The target is 2-oxo-4-hydroxy-4-carboxy-5-ureidoimidazoline decarboxylase from Pseudomonadota.

Target sequence: MFTNYLNTYSPDDLRRHLRNSCSAERWVELVADGSPFSSEPFFVATVRNAFAALSSDDWLEAFAGHPMIGDVNSLREKYADTRGLAASEQSAVAAAQEEVLQQLAAGNQAYLDKHGFIFIVFATGKSAEEMLALLNDRLPNSTEEEIVNAAREQRKITALRLSKWLRTAWLAEELA

Starting minibinder: MRIYEPNARIIDIDIKSIDDDNNVATLKVKFKDEDGDTYYKDYYVYFEGDDDDLMFDLLEFLLQ

Backbone model:
């Protein structure tokens, strides 16, 4: 049971790992206060309830924990895998992708300027074109609406980070 | 509901994509067989409800 493994962390180590998943300190404390976790469903409920307790300021703290990687150079690195195409296709694909990445970088900056926090989106499995479409849909929204939308995306990001941490750490312990 | 591979053990799980419109997540699961060789399989996990419920149900599935 992964909760038996999870319950062996010291309080400081538990908080440190939780903080890697979500940087809102109130969320970290609310989840850590559920320890020792009696079951996996109890742990998931504790995580869900901790999110439900967060204020707008807590969500802004969570959003601030993400690196600012929305500039064009960072985006080129993120989407470099499309550059592994055959040489005959590379120049046309590269030019089209560069235009999308420039628009995405400009949109990321406009979003930050408008709302005071970065564009938060669960990006797993999304192309640069899909990301640009999502940004364009959300950029016109009010800041109040975008706190709600970014919080929804942050919950997805945190759930993924938790699953990777717990499955990887627990599996590594079993293999050792 | 469970990922099953009788002659191998799961050594990693990653979320490849989440399709919010169809409430389906694609998992990429890494296995290690009895000979020590590793390989990957994709799994499709379908959920009900909105995308918040989907993510917490997926978290519960991955941690069981």
């Amino acid at each position: 049971m992964f909760t038996n493994y999870l319950n062996t962390y010291s309080p400081d180590d538990l908080r440190r790992h939780l903080r890697n998943s979500c940087s809102a300190e109130r969320w970290v404390e609310l989840v850590a206060d559920g320890s020792p976790f009696s079951s996996e469903p109890f742990f998931v409920a504790t995580v869900r309830n901790a999110f439900a307790a967060l204020s707008s300021d807590d969500w802004l703290e969570a959003f601030a924990g993400h690196p600012m990687i929305g500039d064009v150079n960072s985006l080129r690195e993120k989407y470099a895998d499309t550059r592994g195409l055959a040489a005959s296709e590379q120049s046309a694909v590269a030019a089209a992708q560069e235009e999308v990445l420039q628009q995405l970088a400009a949109g990321n900056q406009a979003y930050l300027d408008k709302h005071g926090f970065i564009f938060i989106v669960f990006a797993t499995g999304k192309s640069a074109e899909e990301m640009l479409a999502l940004l364009n849909d959300r950029l016109p929204n009010s800041t109040e609406e975008e706190i709600v939308n970014a919080a929804r995306e942050q919950r997805k990001i945190t759930a993924l980070r938790l699953s990777k941490w717990l499955r990887t750490a627990w599996l590594a312990e079993e293999l050792a | 509901m469970r990922i099953y591979e009788p002659n191998a053990r799961i050594i990693d799980i990653d979320i490849k994509s989440i399709d919010d419109d169809n409430n389906v997540a694609t998992l990429k699961v890494k296995f290690k067989d009895e000979d020590g060789d590793t390989y990957y399989k994709d799994y499709y996990v379908y959920f009900e409800g909105d995308d918040d419920d989907l993510m917490f149900d997926l978290l519960e599935f991955l941690l069981q």

All structures and binding effects here are computed, and only experiments could confirm them.

Would p.Leu59Phe be a step backward from the template, the best binder so far and initially the starting sequence? Leu59, in the binder's helix, rests against the target's Val44, Leu162 and Ser163.

Result: Yes, predicted binding worsens. The mutant cannot be placed reliably, perhaps because a rigid ring crowds a space that suits leucine.

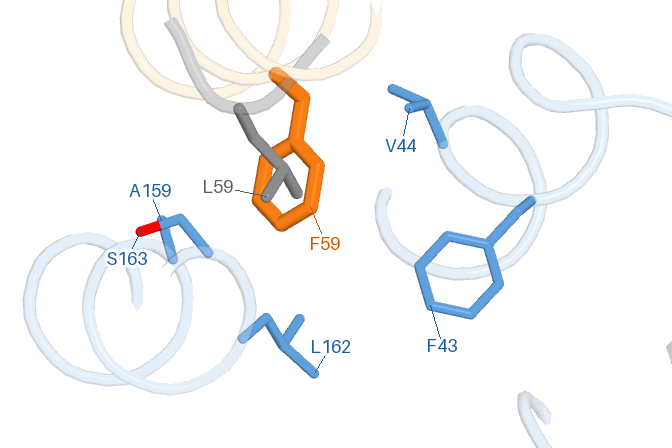
Substitution p.Leu59Phe, old side chain gray and new orange, with the target's Val44, Leu162 and Ser163 in blue. Throughout, dashed lines are the polar contacts of just the one model drawn; the text goes by what most predictions agree on, which may be fewer bonds.

Is p.Asp14Glu predicted to bind more weakly than the template, or more strongly? Asp14, on the binder's first strand, forms a salt bridge with the target's Lys164.

Result: Probably neither; the predictions are roughly equal. Glutamate keeps the charge, but the mutant's position is uncertain, so the bridge may or may not survive.

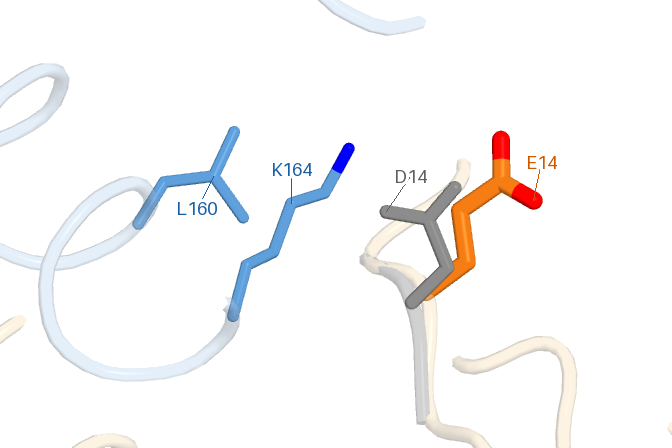
Substitution p.Asp14Glu beside the target's Leu160 and Lys164.

Does p.Lys41Arg cost us anything? Lys41, on the binder's third strand, makes no lasting contact with the target.

Result: No cost; predicted binding holds. Arginine also stays clear of the target, which probably explains the tie.

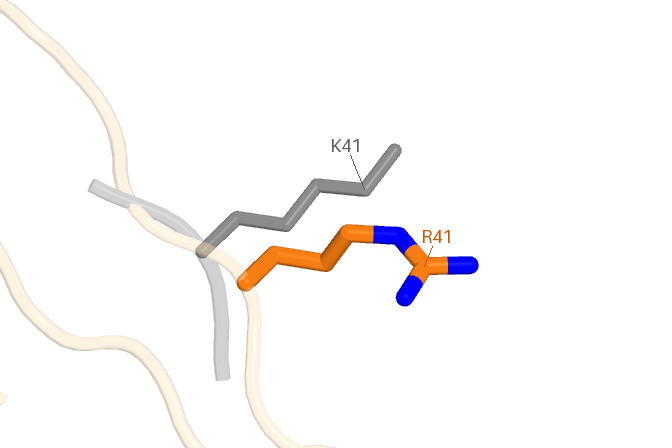
Substitution p.Lys41Arg, with no target residue near enough to show.

Would p.Lys16Arg/p.Asp20Met/p.Glu60Trp be a step backward? Lys16 grazes the target's Thr124 and Gly125, Asp20 pairs with its Lys156, and Glu60 lies against its Val44.

Result: Yes, modelled binding worsens, and no dependable arrangement emerges. Removing a salt bridge or adding bulky tryptophan could be responsible, but the effects cannot be separated.

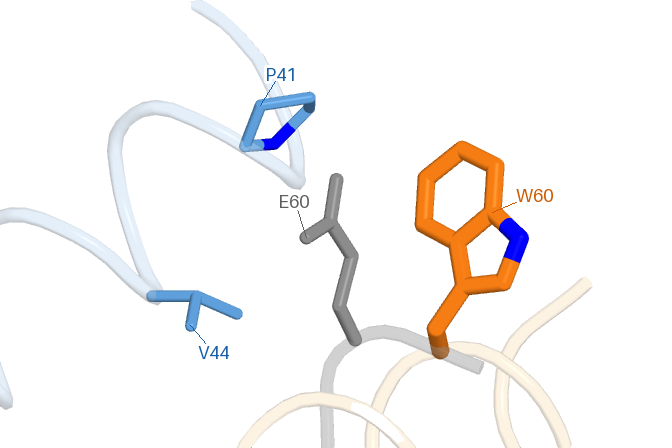
Substitution p.Glu60Trp near the target's Pro41 and Val44.

Would p.Leu63Thr make predicted binding weaker or stronger? Leu63, near the end of the binder's helix, meets the target's Phe2, Phe43 and Leu166.

Result: Weaker, by prediction, with no clear binding mode. Threonine is shorter and partly polar, so it probably covers this hydrophobic cluster poorly.

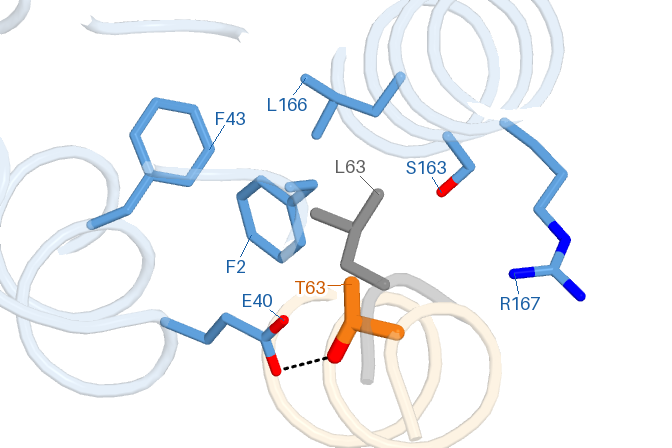
Substitution p.Leu63Thr facing the target's Phe2, Phe43 and Leu166.

Does p.Asp51Gln/p.Asp52Gln/p.Met55Asn cost us anything? Along the binder's helix, Asp51 brushes the target's Lys156, Asp52 forms a salt bridge with Arg155, and Met55 leans on Lys156 and Ala159.

Result: Yes, predicted binding falls, and the mutant's placement is doubtful. Two negative charges and a nonpolar side chain disappear together beside basic target residues, and any of these losses might matter.

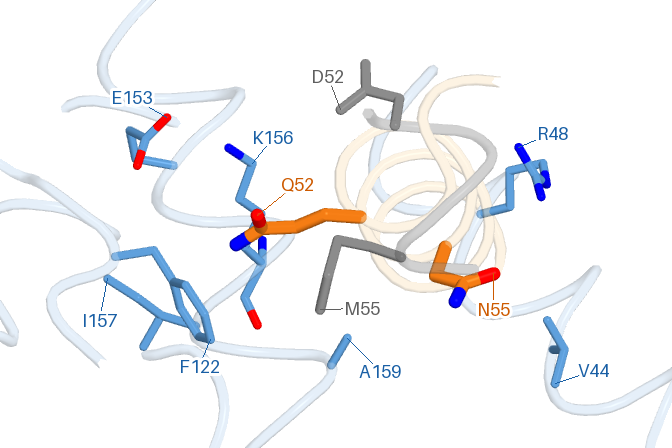
Substitutions p.Met55Asn and p.Asp52Gln overlaid on the template's pose, with the target's Arg48, Phe122, Lys156 and Ala159.

Would p.Arg9His/p.Leu62Trp/p.Leu63Pro be a step backward? Arg9 touches the target's Leu175. Leu62 contacts its Ser163 and makes a backbone hydrogen bond to Arg167, while Leu63 sits against its Phe2, Phe43 and Leu166.

Result: Yes, computed binding worsens, leaving no trustworthy geometry. Proline tends to disrupt helices and tryptophan needs room, though no single substitution can be blamed.

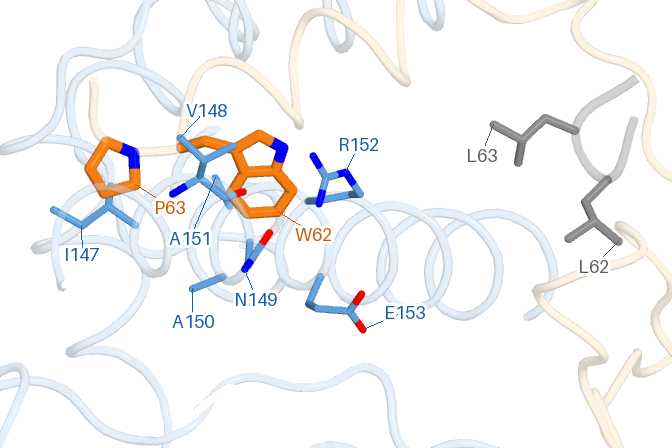
Substitutions p.Leu62Trp and p.Leu63Pro overlaid on the template's pose, with target residues Ile147 through Glu153.

Is the computed binding of p.Asp52Arg/p.Phe56Ala/p.Leu63Val weaker or stronger than the template's? Asp52 pairs with the target's Arg155, Phe56 nestles among its Val44, Val47, Arg48, Phe51 and Arg155, and Leu63 covers the cluster around its Phe43.

Result: Weaker is the prediction, with no settled position on the target. Reversing a charge beside an arginine and shrinking two hydrophobic side chains are all plausible causes.

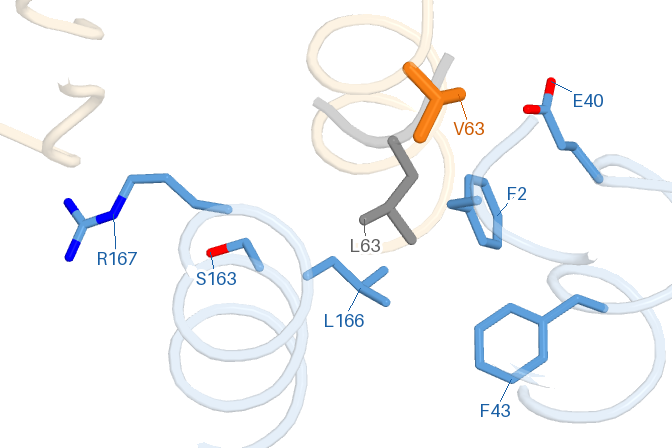
Substitution p.Leu63Val opposite the target's Phe2, Phe43 and Leu166.

Does p.Asp12Ser cost us anything? Asp12, on the binder's first strand, only skims the target's Thr168 and Leu171.

Result: No cost; modelled binding holds, and the template stays. Serine still brushes Leu171, while the binder's Phe56 loses contact with the target's Val47. Position 12 seems too peripheral to matter much.

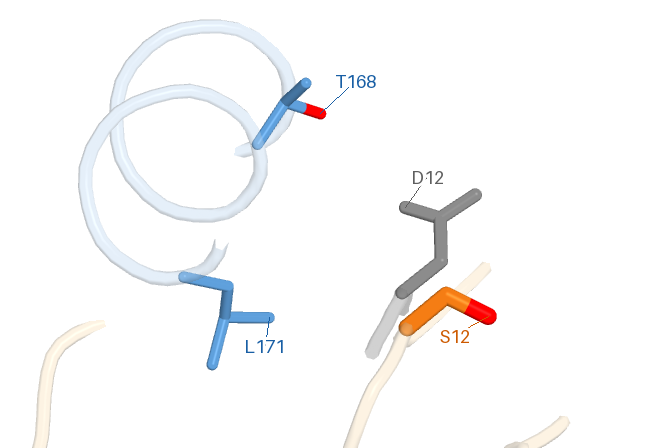
Substitution p.Asp12Ser near the target's Thr168 and Leu171.

Would p.Leu59Asn be a step backward? The leucine lies between the target's Val44, Leu162 and Ser163.

Result: Yes, predicted binding worsens, and the complex is poorly defined. Burying a polar amide here is probably costly. Since phenylalanine also fares worse, both shape and hydrophobicity appear to count.

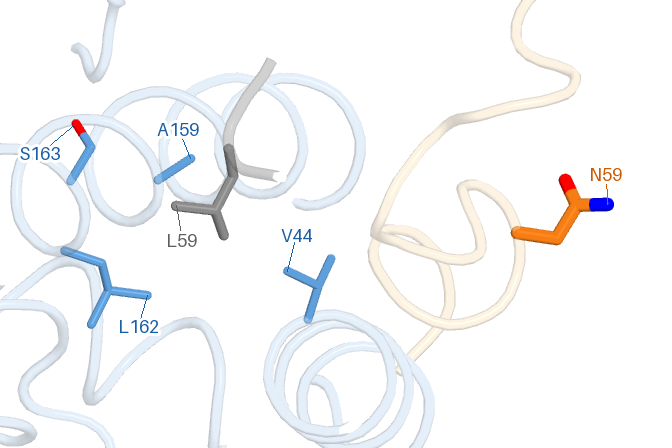
Substitution p.Leu59Asn overlaid on the template's pose, among the target's Val44, Ala159, Leu162 and Ser163.

Is p.Ile13Thr/p.Asp20Val/p.Leu63Asn expected to bind more weakly or more strongly? Ile13 lightly touches the target's Arg167, Asp20 bridges to its Lys156, and Leu63 contacts its Phe2, Phe43 and Leu166.

Result: More weakly, according to the prediction, and the placement is unreliable. A polar residue at 63 echoes the threonine mutant, although the other substitutions may contribute.

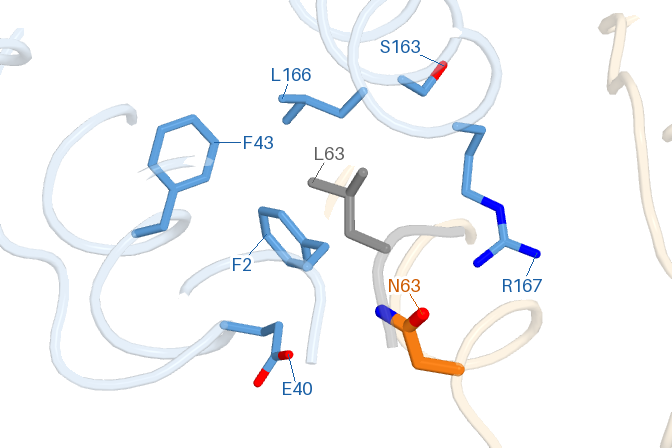
Substitution p.Leu63Asn overlaid on the template's pose, by the target's Phe2, Phe43 and Leu166.

Does p.Met55Glu cost us anything? Met55 lies along the target's Lys156 and Ala159.

Result: Yes, predicted binding drops, with no convincing fit. Despite the positive charges nearby, this spot seems to prefer nonpolar contact with alanine and the lysine's hydrocarbon stem.

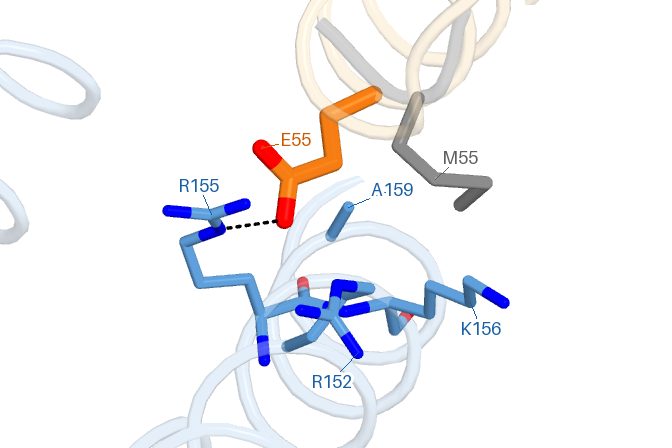
Substitution p.Met55Glu amid the target's Arg152, Arg155, Lys156 and Ala159.

Would p.Arg9Val/p.Ile18Val/p.Asp53Ile be a step backward? Arg9 meets the target's Leu175, Ile18 rests on its loop residue Phe122, and Asp53 forms a salt bridge with its Arg48.

Result: Yes, computed binding worsens, and the orientation is uncertain. Removing the bridge or shortening the two strand side chains could explain it.

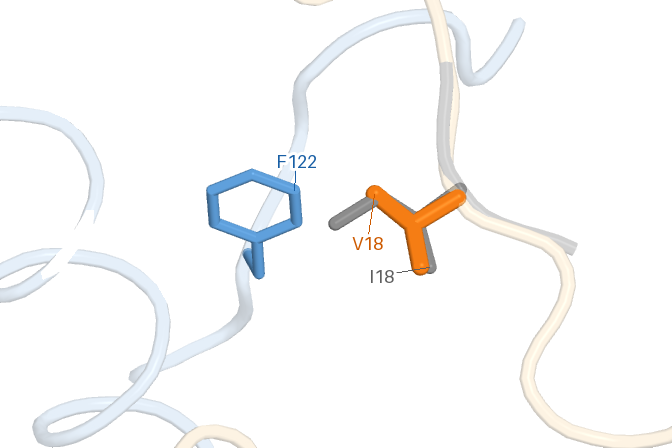
Substitution p.Ile18Val overlaid on the template's pose, beside the target's Phe122.

Would p.Glu60Leu make modelled binding weaker or stronger? Glu60, in the binder's helix, lies against the target's Val44.

Result: Stronger, by prediction, and this mutant becomes the template. Leucine reaches the target's Glu40 and Pro41 as well as Val44. The binder's Asp52 also settles against the target's Arg155, and Phe56 against its Ala159. Leucine probably suits the nonpolar proline and valine while removing a negative charge near Glu40.

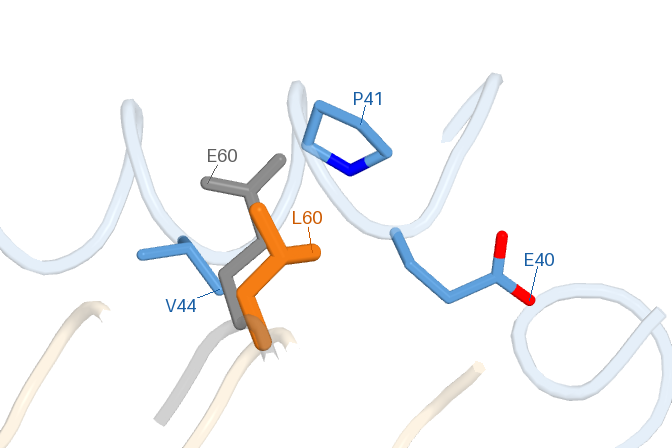
Substitution p.Glu60Leu with the target's Glu40, Pro41 and Val44.

Does p.Ile15Val/p.Asp20Phe/p.Asp35Asn cost us anything? Ile15 contacts the target's Leu160. In this template, neither Asp20 nor Asp35, both in binder loops, holds a steady contact.

Result: No, predicted binding improves greatly, and all three substitutions pass into the new template. Val15 keeps the Leu160 contact, Phe20 lies against the target's Phe122 and Lys156, and Asn35 stays out of the interface. The binder's Met55 loses contact with the target's Leu160, and Phe56 with its Arg155. The added aromatic packing is an appealing explanation, but Phe20 is never tested alone.

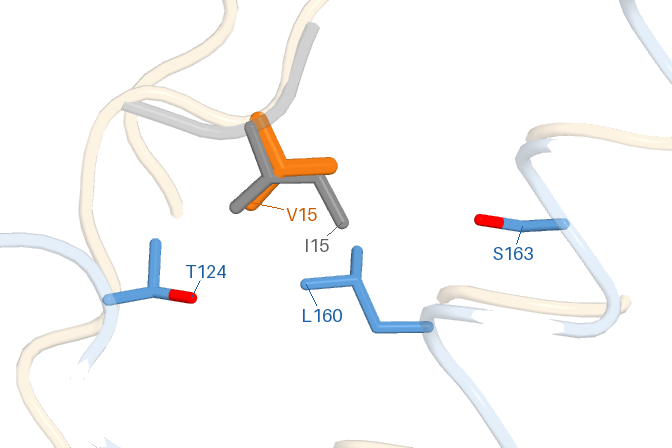
Substitution p.Ile15Val near the target's Thr124, Leu160 and Ser163.

Would p.Asp12Ala/p.Lys16Arg/p.Phe56Tyr be a step backward? Asp12 skims the target's Leu171, Lys16 grazes its Thr124 and Gly125, and Phe56 sits among its Val44, Val47, Arg48, Phe51 and Ala159.

Result: Yes, predicted binding worsens sharply. Ala12 and Arg16 keep their faint contacts, but Tyr56 loses Val47 and Ala159. A backbone hydrogen bond to the target's Arg167 shifts from the binder's Ile13 to Leu62, while Asp52 stops packing against the target's Arg155 and Met55 leaves its Phe122. Tyrosine's hydroxyl may fit this largely nonpolar pocket badly, though its effect is not isolated.

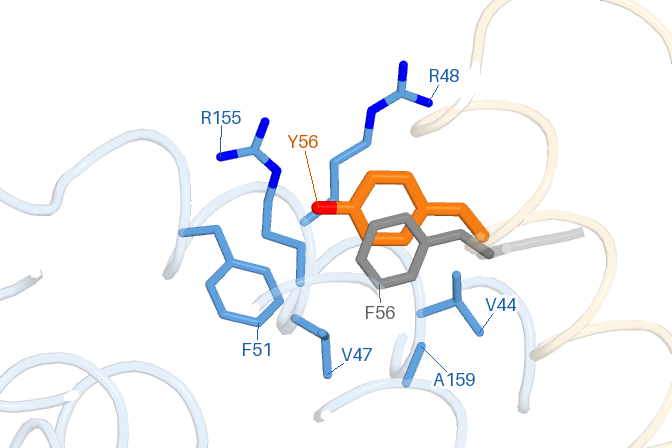
Substitution p.Phe56Tyr among the target's Val44, Val47, Arg48, Phe51 and Ala159.

Is the predicted binding of p.Asp12Gly/p.Phe20Ile/p.Phe56Leu weaker or stronger than the template's? Asp12 brushes the target's Leu171, Phe20 contacts its Phe122 and Lys156, and Phe56 fills the pocket beside its Phe51.

Result: Much weaker, the prediction says, and no credible complex emerges. Losing both rings may leave too little packing, and glycine could also loosen the strand.

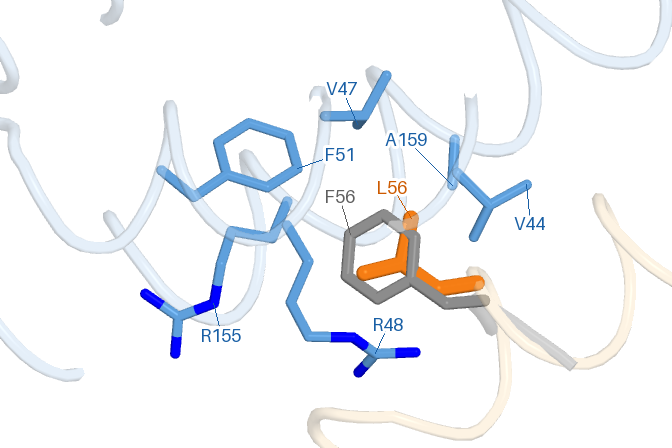
Substitution p.Phe56Leu among the target's Val44, Val47, Arg48, Phe51 and Ala159.

Does p.Asn7Gly cost us anything? Asn7 sits in a binder loop with no persistent target contact.

Result: No cost; computed binding holds, and the template is unchanged. Glycine makes no steady contact either, which probably accounts for the similar outcome.

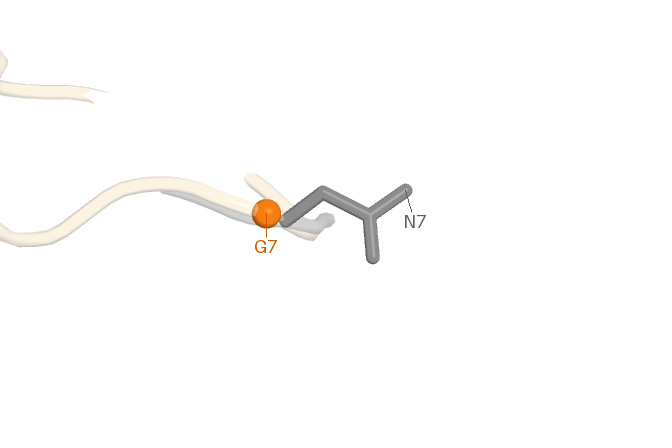
Substitution p.Asn7Gly, with no target residue close enough to appear.

The best design overall carries p.Ile15Val/p.Asp20Phe/p.Asp35Asn/p.Glu60Leu. It is predicted to bind far better than the starting binder, with a confidently modelled interface.

Final sequence: MRIYEPNARIIDIDVKSIDFDNNVATLKVKFKDENGDTYYKDYYVYFEGDDDDLMFDLLLFLLQ

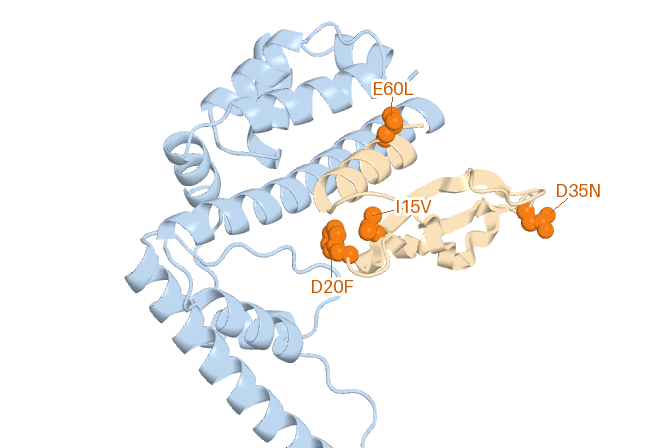
The whole final complex, target pale blue and binder pale orange, with side chains that differ from the start as orange spheres.

What does this target want from a binder? The predictions favor a helix with a hydrophobic face: methionine at 55 by the target's Lys156 and Ala159, phenylalanine at 56 by its Val47 and Phe51, and leucines at 59 by its Leu162, at 60 by its Pro41 and Val44, and at 63 by its Phe2, Phe43 and Leu166. Single substitutions support the choices at 55, 59, 60 and 63, while the case for Phe56 rests on contacts and combined mutants.

Around that face, the best model pairs the binder's Asp51, Asp52 and Asp53 with the target's Lys156, Arg155 and Arg48, respectively. The binder's Ile18 and Phe20 cover the target's Phe122, Val15 meets its Leu160, and Ile13 and Leu62 contact its Arg167.

The predictions tolerate the single changes tried at binder positions 7, 12 and 41, and less certainly 14. They argue against a negative charge at 55, a ring at 59 and polar side chains at 59 or 63, and suggest caution in replacing the phenylalanines at 20 and 56 or the aspartates at 51 to 53.